User: I want to learn what makes a binder better against alkylmercury lyase from Microbacteriaceae (possibly one domain of it). Here are the target and the starting 63-residue minibinder.
Target: MQIEVLHIDECPNLEDAMASLAEVLEELSLGHILITSTLIRSPAEAAKHRFAGSPTVLIEGLDAVPGTEPTSNLACRIYRDGQKIAGSPDKDSLRKAIQAHLRANNSE
Starting binder: SNLNNMPKEPTPENVKEMATLLKIYFEAQGRPDALDIVDKESPEETFKAWKSFARSIKKFLAQ

Here is the predicted structure of the unmutated complex.
């Protein structure tokens, strides 16, 4: 399982995203999975990736929190969890995404 | 603006300015769904959102 975090320079929300991912992976006994961070420096680089604002979390190349369209704008991503707004995904959303990929890999 | 420095706590005045700037930013990012959270008039939630987005808002407004 590959997990990648796309981010822009000086993103204030990168640390929270990385910490939440690491905690979820440990909770799921996946603490050996490496989290790769990728700096997006230009609109052209954003267009080559599935970038949807900083940070974007990709699991096996797919957005962990679907519903935000890809963008070439080098801006912070707005996450919504019910009545809350944040600059990074919450642990429950990340857990659900990782578990969905585990189930999909067991299909077939 | 009075929010050039990161405030340590919400006040009625700085929360109004935070909410205004958050609404401008969320609309510019194509997220009008996020405006209702700012409109629910929770100073704590507005301040929490400000802490997450203040640097991005300042960078956006400087362009």
């Amino acid at each position: 399982m590959q997990i990648e975090v796309l981010h822009i320079d000086e993103c204030p929300n990168l640390e929270d995203a990385m910490a939440s991912l690491a905690e979820v992976l440990e909770e799921l006994s996946l603490g050996h999975i490496l989290i790769t961070s990728t700096l997006i420096r230009s609109p052209a680089e954003a267009a080559k990736h599935r970038f949807a604002g900083s940070p974007t979390v990709l699991i096996e190349g797919l957005d962990a929190v679907p519903g935000t369209e890809p963008t070439s704008n080098l801006a912070c991503r707005i996450y919504r969890d019910g009545q809350k707004i944040a600059g990074s995904p919450d642990k429950d959303s990340l857990r659900k995404a990782i578990q969905a990929h585990l189930r999909a890999n067991n299909s077939e | 603006s009075n929010l050039n420095n990161m405030p340590k706590e919400p006040t009625p005045e700085n929360v109004k300015e935070m909410a205004t700037l958050l609404k401008i930013y969320f609309e510019a990012q194509g997220r009008p769904d996020a405006l209702d959270i700012v409109d629910k008039e929770s100073p704590e939630e507005t301040f929490k959102a400000w802490k997450s987005f203040a640097r991005s808002i300042k960078k956006f407004l400087a362009q």
Which part of the target is involved?

Advisor: The site combines target strand residues Arg80, Ile85 and Ala86 with loop residues Ile8 to Pro12, Leu74 to Ile78, Gly82, Gln83 and Gly87, plus Asn13 at a helix. It offers greasy patches, exposed backbone and a positive charge. The starting binder has no placement there that the model trusts. All structures and binding results discussed here are computed; none has been measured.

User: Begin with binder helix 2. What does p.Ala34Ser do to the parent sequence?

Advisor: It is expected to hurt, so Ala34 stays. Neither version has a trusted placement, so contacts can't explain the result. Perhaps serine adds polarity where a nonpolar side chain is preferred.

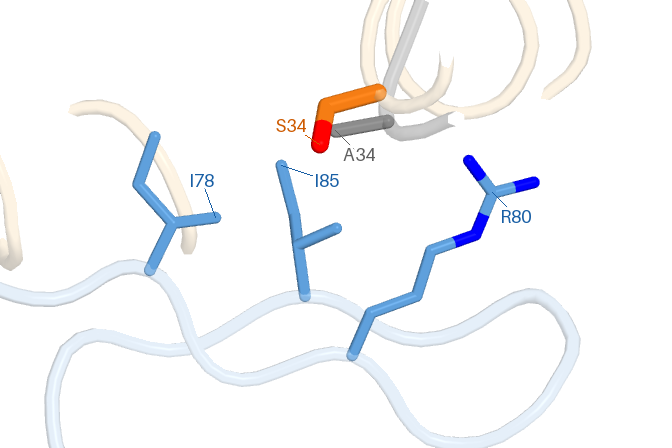
Close-up of p.Ala34Ser, with the old side chain gray, the new one orange, and target residues Ile78, Arg80 and Ile85 blue. In every panel, a dashed line is a polar contact in that particular model; only those that persist from model to model count as bonds in the text.

User: And p.Ala34Gly, at the same position?

Advisor: Computed binding goes down, and the parent sequence is unchanged. Again there is no reliable placement before or after. Glycine removes alanine's small nonpolar side chain, which may be the wrong direction here.

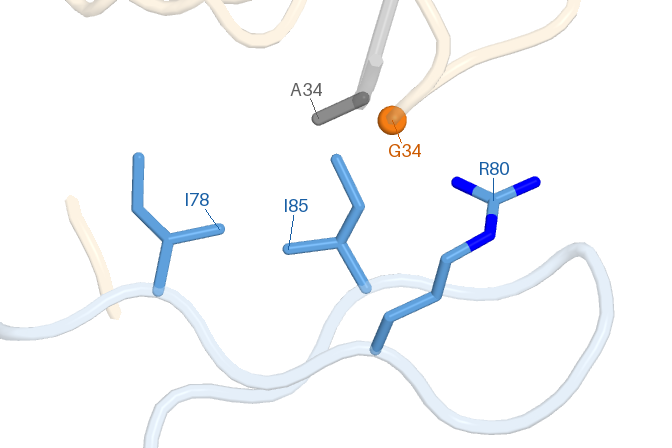
Close-up of p.Ala34Gly, with target residues Ile78, Arg80 and Ile85.

User: What about a larger nonpolar side chain, p.Ala34Leu?

Advisor: Predicted affinity is much higher, and this mutant becomes the parent sequence. The model now settles on a placement, with Leu34 resting against target Arg80 and Ile85. Leucine probably supplies nonpolar bulk that alanine lacks.

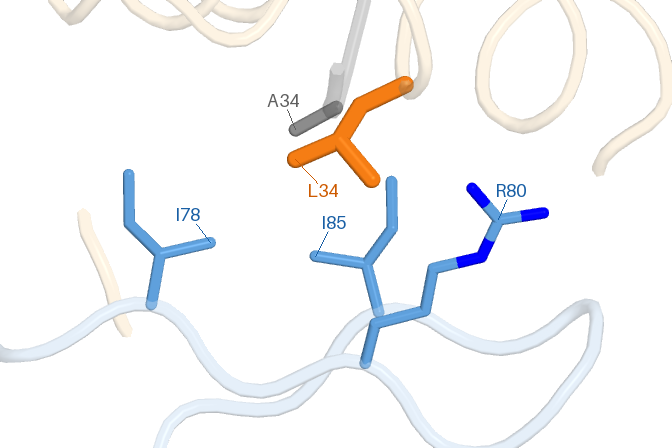
Close-up of p.Ala34Leu, with target residues Ile78, Arg80 and Ile85.

User: With Leu34 in place, what happens when p.Ile37Trp in helix 2 is combined with p.Glu41Trp in the loop after it?

Advisor: This double mutant is computed to be strongly unfavorable and is dropped. In the parent sequence, Ile37 lies against target Arg80, Gln83 and Ile85, while Glu41 only grazes Ile85. With both tryptophans, the trusted placement is gone. Their size may be too much here, but the pair can't show which one matters.

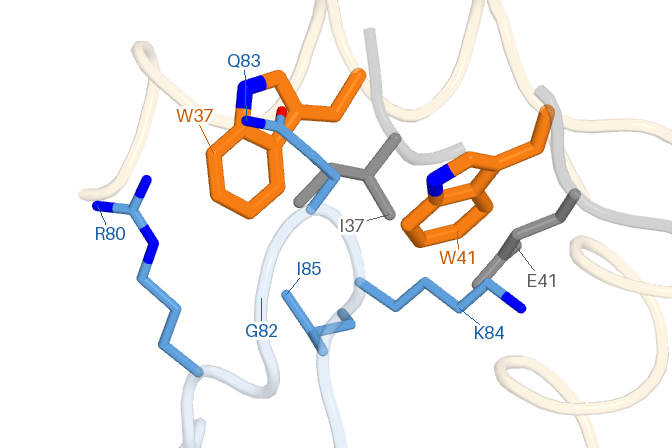
Close-up of p.Ile37Trp and p.Glu41Trp, with target residues Arg80, Gly82, Gln83, Lys84 and Ile85.

User: Moving to helix 3, what do p.Ala49Leu and p.Arg55Met do together?

Advisor: Predicted binding is improved, and both mutations join the parent sequence. Ala49 had no lasting contact; Leu49 meets target Ile85. Arg55 gives up its salt bridge with target Glu10, but Met55 still touches Glu10 and adds Ile8. Nearby, Phe53 trades Ile85 for Arg77, and Lys59 loses a hydrogen bond to the Leu74 backbone. Added nonpolar contact may outweigh the lost charge pair, though the two effects can't be separated.

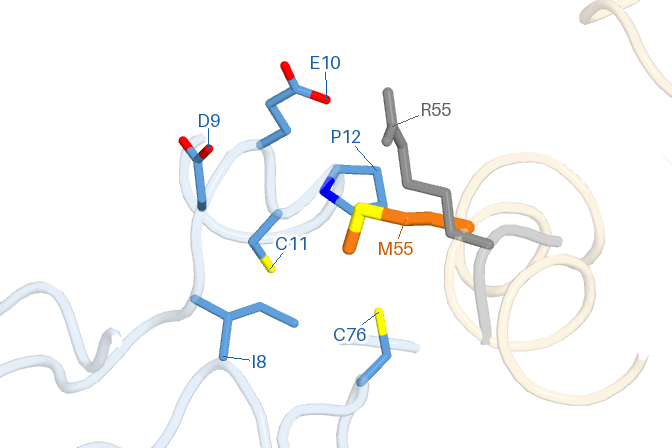
Close-up of p.Arg55Met, with target residues Ile8, Asp9, Glu10, Cys11, Pro12 and Cys76.

User: Next, p.Val38Tyr in helix 2 with p.Ser52His in helix 3?

Advisor: The pair is expected to hurt, so neither is kept. Tyr38 grazes target Ile85 just as Val38 did. His52 keeps both hydrogen bonds to target Asn13, one from its backbone, and also touches Asn13, Ala86 and Gly87. Phe53 swaps Arg77 for Ile85, and Lys59 regains its bond to the Leu74 backbone. These contacts don't account for the loss.

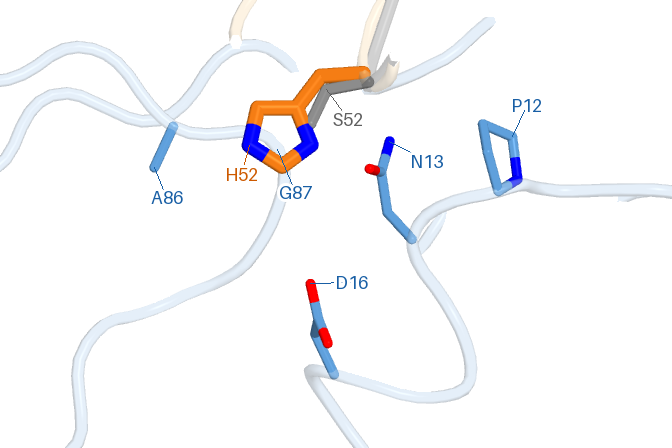
Close-up of p.Ser52His, with target residues Pro12, Asn13, Asp16, Ala86 and Gly87.

User: Then p.Asp33Tyr in helix 2 together with p.Phe53Gln in helix 3?

Advisor: Predicted affinity is far lower, and the parent sequence stands. Asp33 forms a salt bridge with target Arg80, and Phe53 covers target Cys76, Arg77, Ile78, Ala86 and Gly87. The mutant has no dependable placement. Losing a negative charge and a large aromatic ring plausibly costs a lot, but the shares are unknown.

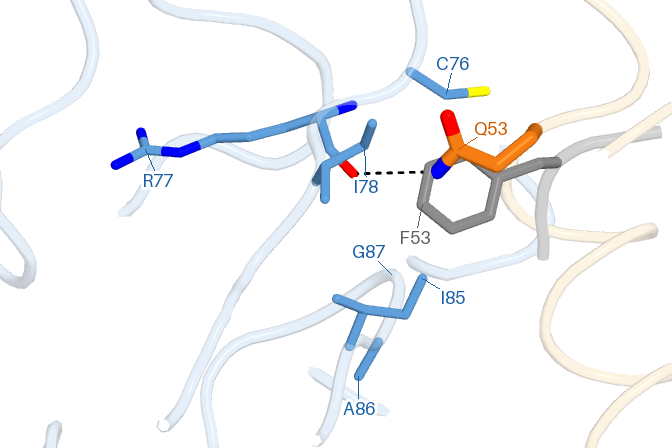
Close-up of p.Phe53Gln, with target residues Cys76, Arg77, Ile78, Ile85, Ala86 and Gly87.

User: What does p.Glu45Pro do, near the start of helix 3?

Advisor: Predicted binding is reduced, so Glu45 remains. Its faint touch on target Lys84 disappears, while Lys59 gains a hydrogen bond to the Leu74 backbone. Losing a negative charge near a lysine may contribute, but such a small contact hardly explains the result.

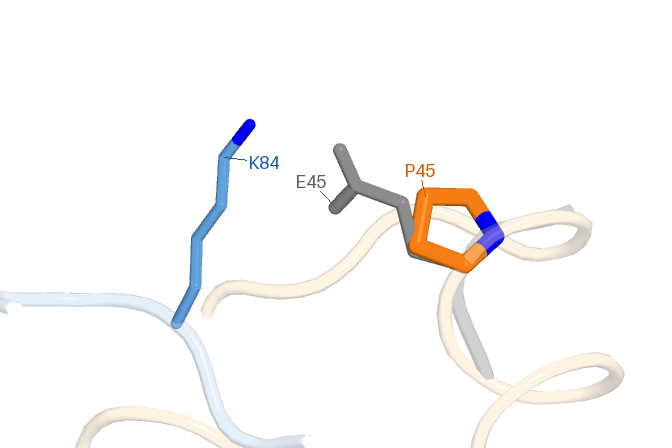
Close-up of p.Glu45Pro, with target residue Lys84.

User: Suppose p.Asp33Tyr is paired with p.Glu45Asp instead?

Advisor: This mutant is computed to be unfavorable and isn't carried forward. Tyr33 still rests on target Arg80, but without the salt bridge. Asp45 loses the light contact with Lys84, Ile37 no longer reaches Arg80, and Arg31 is no longer close to that like-charged residue. The missing charge pair at position 33 is a likely factor, though not an isolated one.

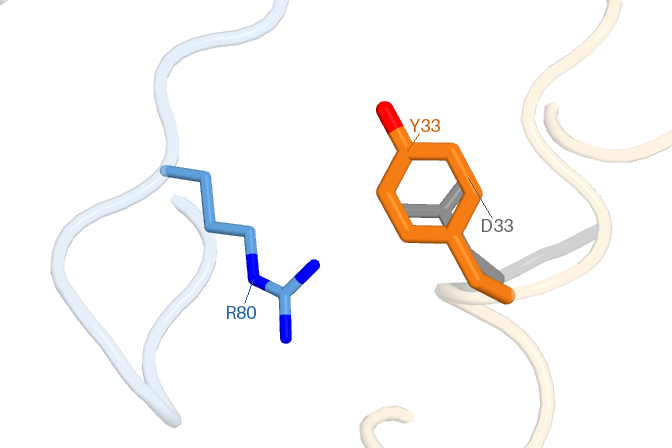
Close-up of p.Asp33Tyr, with target residue Arg80.

User: What if p.Phe53Ile is made alone?

Advisor: Computed binding goes down sharply, and Phe53 is retained. Ile53 keeps target Cys76 and Ile78 but loses Arg77, Ala86 and Gly87. Elsewhere, Gln29 leaves Ile78, Met55 leaves Glu10, and Ser52 loses its side-chain hydrogen bond to Asn13. Isoleucine is smaller and not aromatic, so it probably covers too little of this surface.

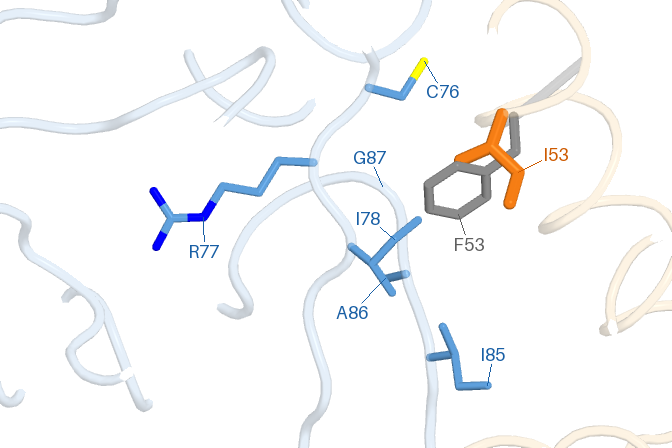
Close-up of p.Phe53Ile, with target residues Cys76, Arg77, Ile78, Ile85, Ala86 and Gly87.

User: Also in helix 3, how do p.Lys51Trp and p.Ser56Tyr fare together?

Advisor: They are expected to hurt badly, and the parent sequence is kept. Trp51 grazes target Pro12, as Lys51 did. Tyr56 touches Ile8, Pro12, Ala75 and Cys76, but Ser56's hydrogen bond to the Cys76 backbone is lost. Tyr25 gains Cys76, while Phe53 loses Arg77 and Met55 loses Ile8. The bulkier residues may disturb their neighbors, though neither is tested alone.

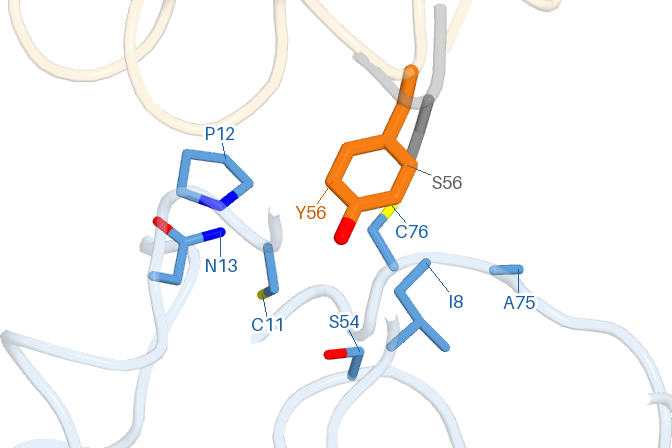
Close-up of p.Ser56Tyr, with target residues Ile8, Cys11, Pro12, Asn13, Ser54, Ala75 and Cys76.

User: And p.Glu41Met in the loop with p.Ser56Asp in helix 3?

Advisor: Predicted affinity is higher, so both enter the parent sequence. Asp56 keeps the hydrogen bond to the target's Cys76 backbone and adds contact with Ala75. Met41 gives up Glu41's faint touch on Ile85, while Leu49 now also meets Ala86. Asp56 is still small and polar, which may suit this spot, but the gain belongs to the pair.

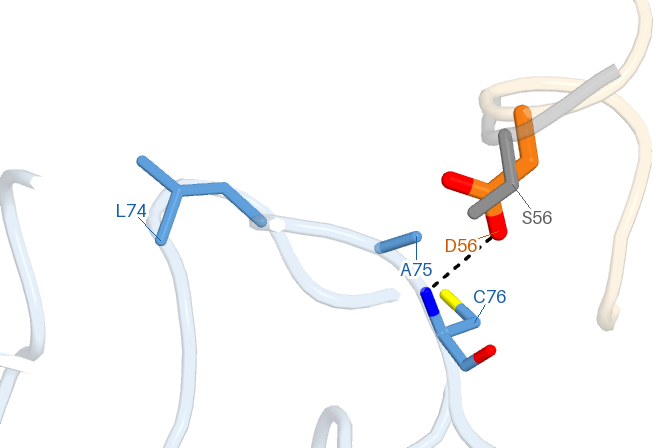
Close-up of p.Ser56Asp, with target residues Leu74, Ala75 and Cys76.

User: On that new parent, what do p.Leu34Phe and p.Phe53Val do?

Advisor: Predicted binding is greatly reduced, and neither is adopted. Phe34 keeps target Arg80 and Ile85 and adds Ile78. Val53 keeps only Ile78 of Phe53's five contacts, while Met55 gains Cys76. The smaller side chain at 53 likely leaves surface uncovered, but this pair doesn't isolate it.

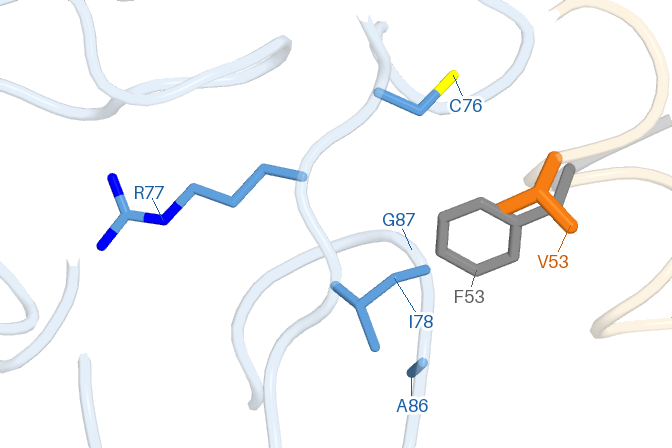
Close-up of p.Phe53Val, with target residues Cys76, Arg77, Ile78, Ala86 and Gly87.

User: How about p.Arg31Phe in the loop before helix 2, with p.Leu34Asp?

Advisor: Computed to be unfavorable, this mutant is set aside. Phe31 replaces a like charge near target Arg80 with contact to Ile78 and Arg80. Asp34 still touches Arg80 and Ile85 and forms a salt bridge with Arg80, but Asp33 loses its own. Ile37 also leaves Arg80, and Met55 leaves Glu10. The charge pair seems to have moved rather than been added, at the cost of a nonpolar side chain.

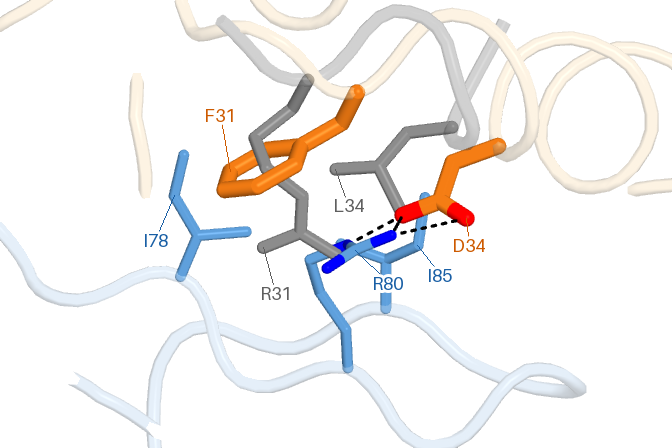
Close-up of p.Arg31Phe and p.Leu34Asp, with target residues Ile78, Arg80 and Ile85.

User: What about p.Thr46Ile with p.Met55Arg, both in helix 3?

Advisor: Predicted binding is essentially unchanged, so the parent sequence stays as it is. Position 46 has no lasting contact either way. Arg55 still touches target Glu10 and adds hydrogen bonds to the backbone of Asp9 and Glu10. Polar gains may offset the loss of a nonpolar side chain there.

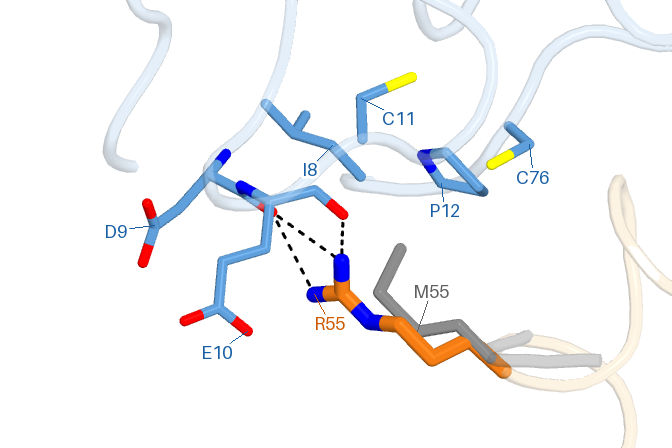
Close-up of p.Met55Arg, with target residues Ile8, Asp9, Glu10, Cys11, Pro12 and Cys76.

User: And p.Leu49Lys with p.Ser52Ala?

Advisor: Predicted affinity is much lower, and both are rejected. Lys49 still touches target Ile85 and bonds to its backbone, but loses Ala86. Ala52 keeps the backbone hydrogen bond to Asn13 and loses the side-chain one. Phe53 trades Arg77 for Ile85, while Tyr25 gains Ile78 and Met55 gains Pro12. A charge in a nonpolar patch and a missing polar group could both contribute.

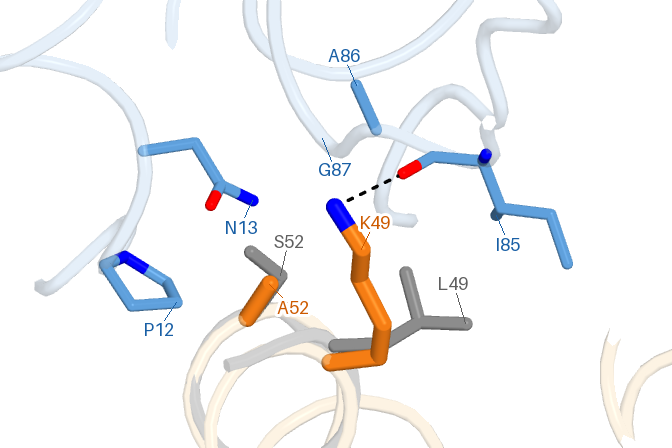
Close-up of p.Leu49Lys and p.Ser52Ala, with target residues Pro12, Asn13, Ile85, Ala86 and Gly87.

User: Does p.Leu49Phe work alongside p.Asp56Arg?

Advisor: The pair is expected to hurt severely, so Leu49 and Asp56 remain. Leu49's contacts with target Ile85 and Ala86, and Asp56's with Ala75 and Cys76, vanish along with any trusted placement. Both replacements are larger, and one reverses a charge; which does the damage is unresolved.

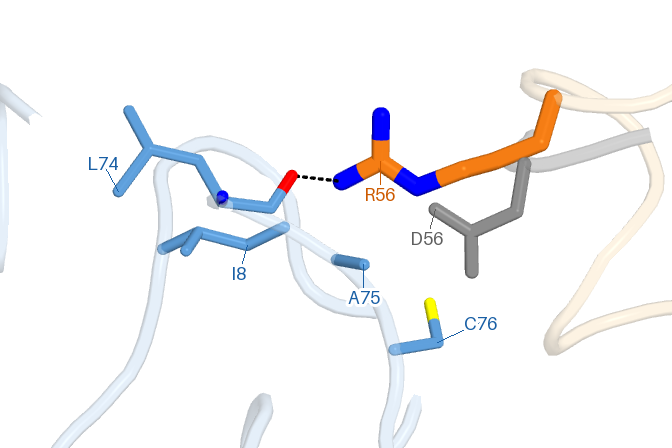
Close-up of p.Asp56Arg, with target residues Ile8, Leu74, Ala75 and Cys76.

User: Finally, what does p.Leu34Phe do by itself?

Advisor: Computed binding goes down, and Leu34 is kept. Phe34 holds target Arg80 and Ile85 and gains Ile78, yet Ile37 loses Arg80. The larger ring may crowd its neighbor, so more contact at one position needn't mean better predicted binding.

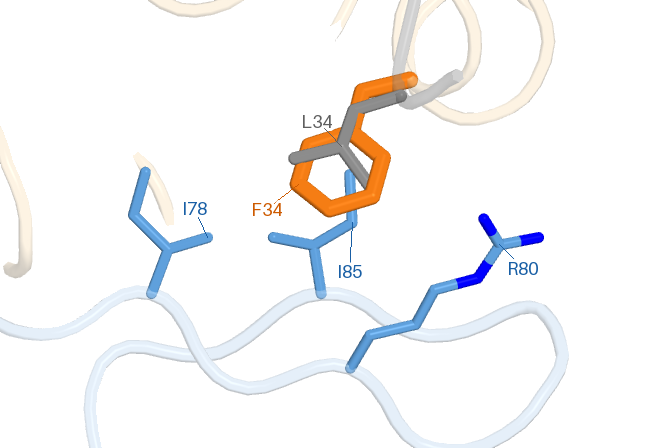
Close-up of p.Leu34Phe, with target residues Ile78, Arg80 and Ile85.

User: So which design comes out best, and what does this target want from a binder?

Advisor: The best is the parent sequence carrying p.Ala34Leu, p.Glu41Met, p.Ala49Leu, p.Arg55Met and p.Ser56Asp, with predicted affinity far higher than the start.
Best design: SNLNNMPKEPTPENVKEMATLLKIYFEAQGRPDLLDIVDKMSPEETFKLWKSFAMDIKKFLAQ

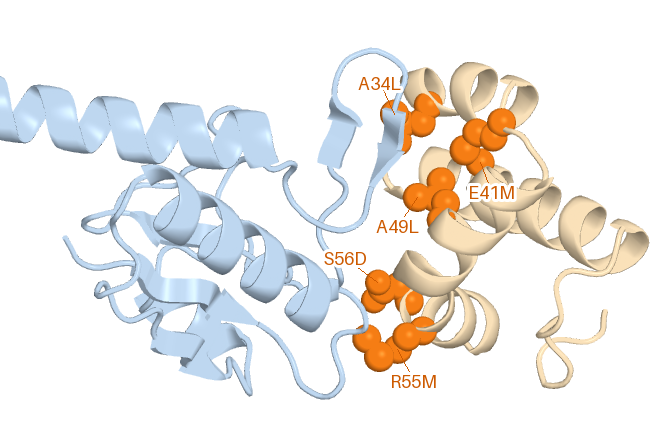
The whole complex, target pale blue and binder pale orange, with the side chains that differ from the start shown as orange spheres.

The predictions favor a mid-sized nonpolar side chain at position 34, against target Arg80 and Ile85. Leucine beats alanine and phenylalanine in single changes, serine and glycine don't improve on alanine, and aspartate fails in a pair. Position 53 wants a large aromatic: isoleucine alone is much worse, and valine and glutamine fail in pairs.

The other lessons are less certain because the mutations came together. Asp33 appears useful for its charge pair with Arg80, and Ile37 for nonpolar contact beside it. Leu49 suits the patch at Ile85 and Ala86, where lysine and phenylalanine both appear in failed pairs. Ser52 offers hydrogen bonds to Asn13. Position 56 seems to want a small polar side chain that reaches the Cys76 backbone, rather than tyrosine or arginine. Position 55 looks tolerant, accepting methionine or arginine beside Glu10.

What to avoid, then, is shrinking Phe53, putting polar or oversized side chains at 34, and replacing Glu45 with proline. It also seems wise not to trade away Asp33's charge or to judge a mutation by its added contacts alone.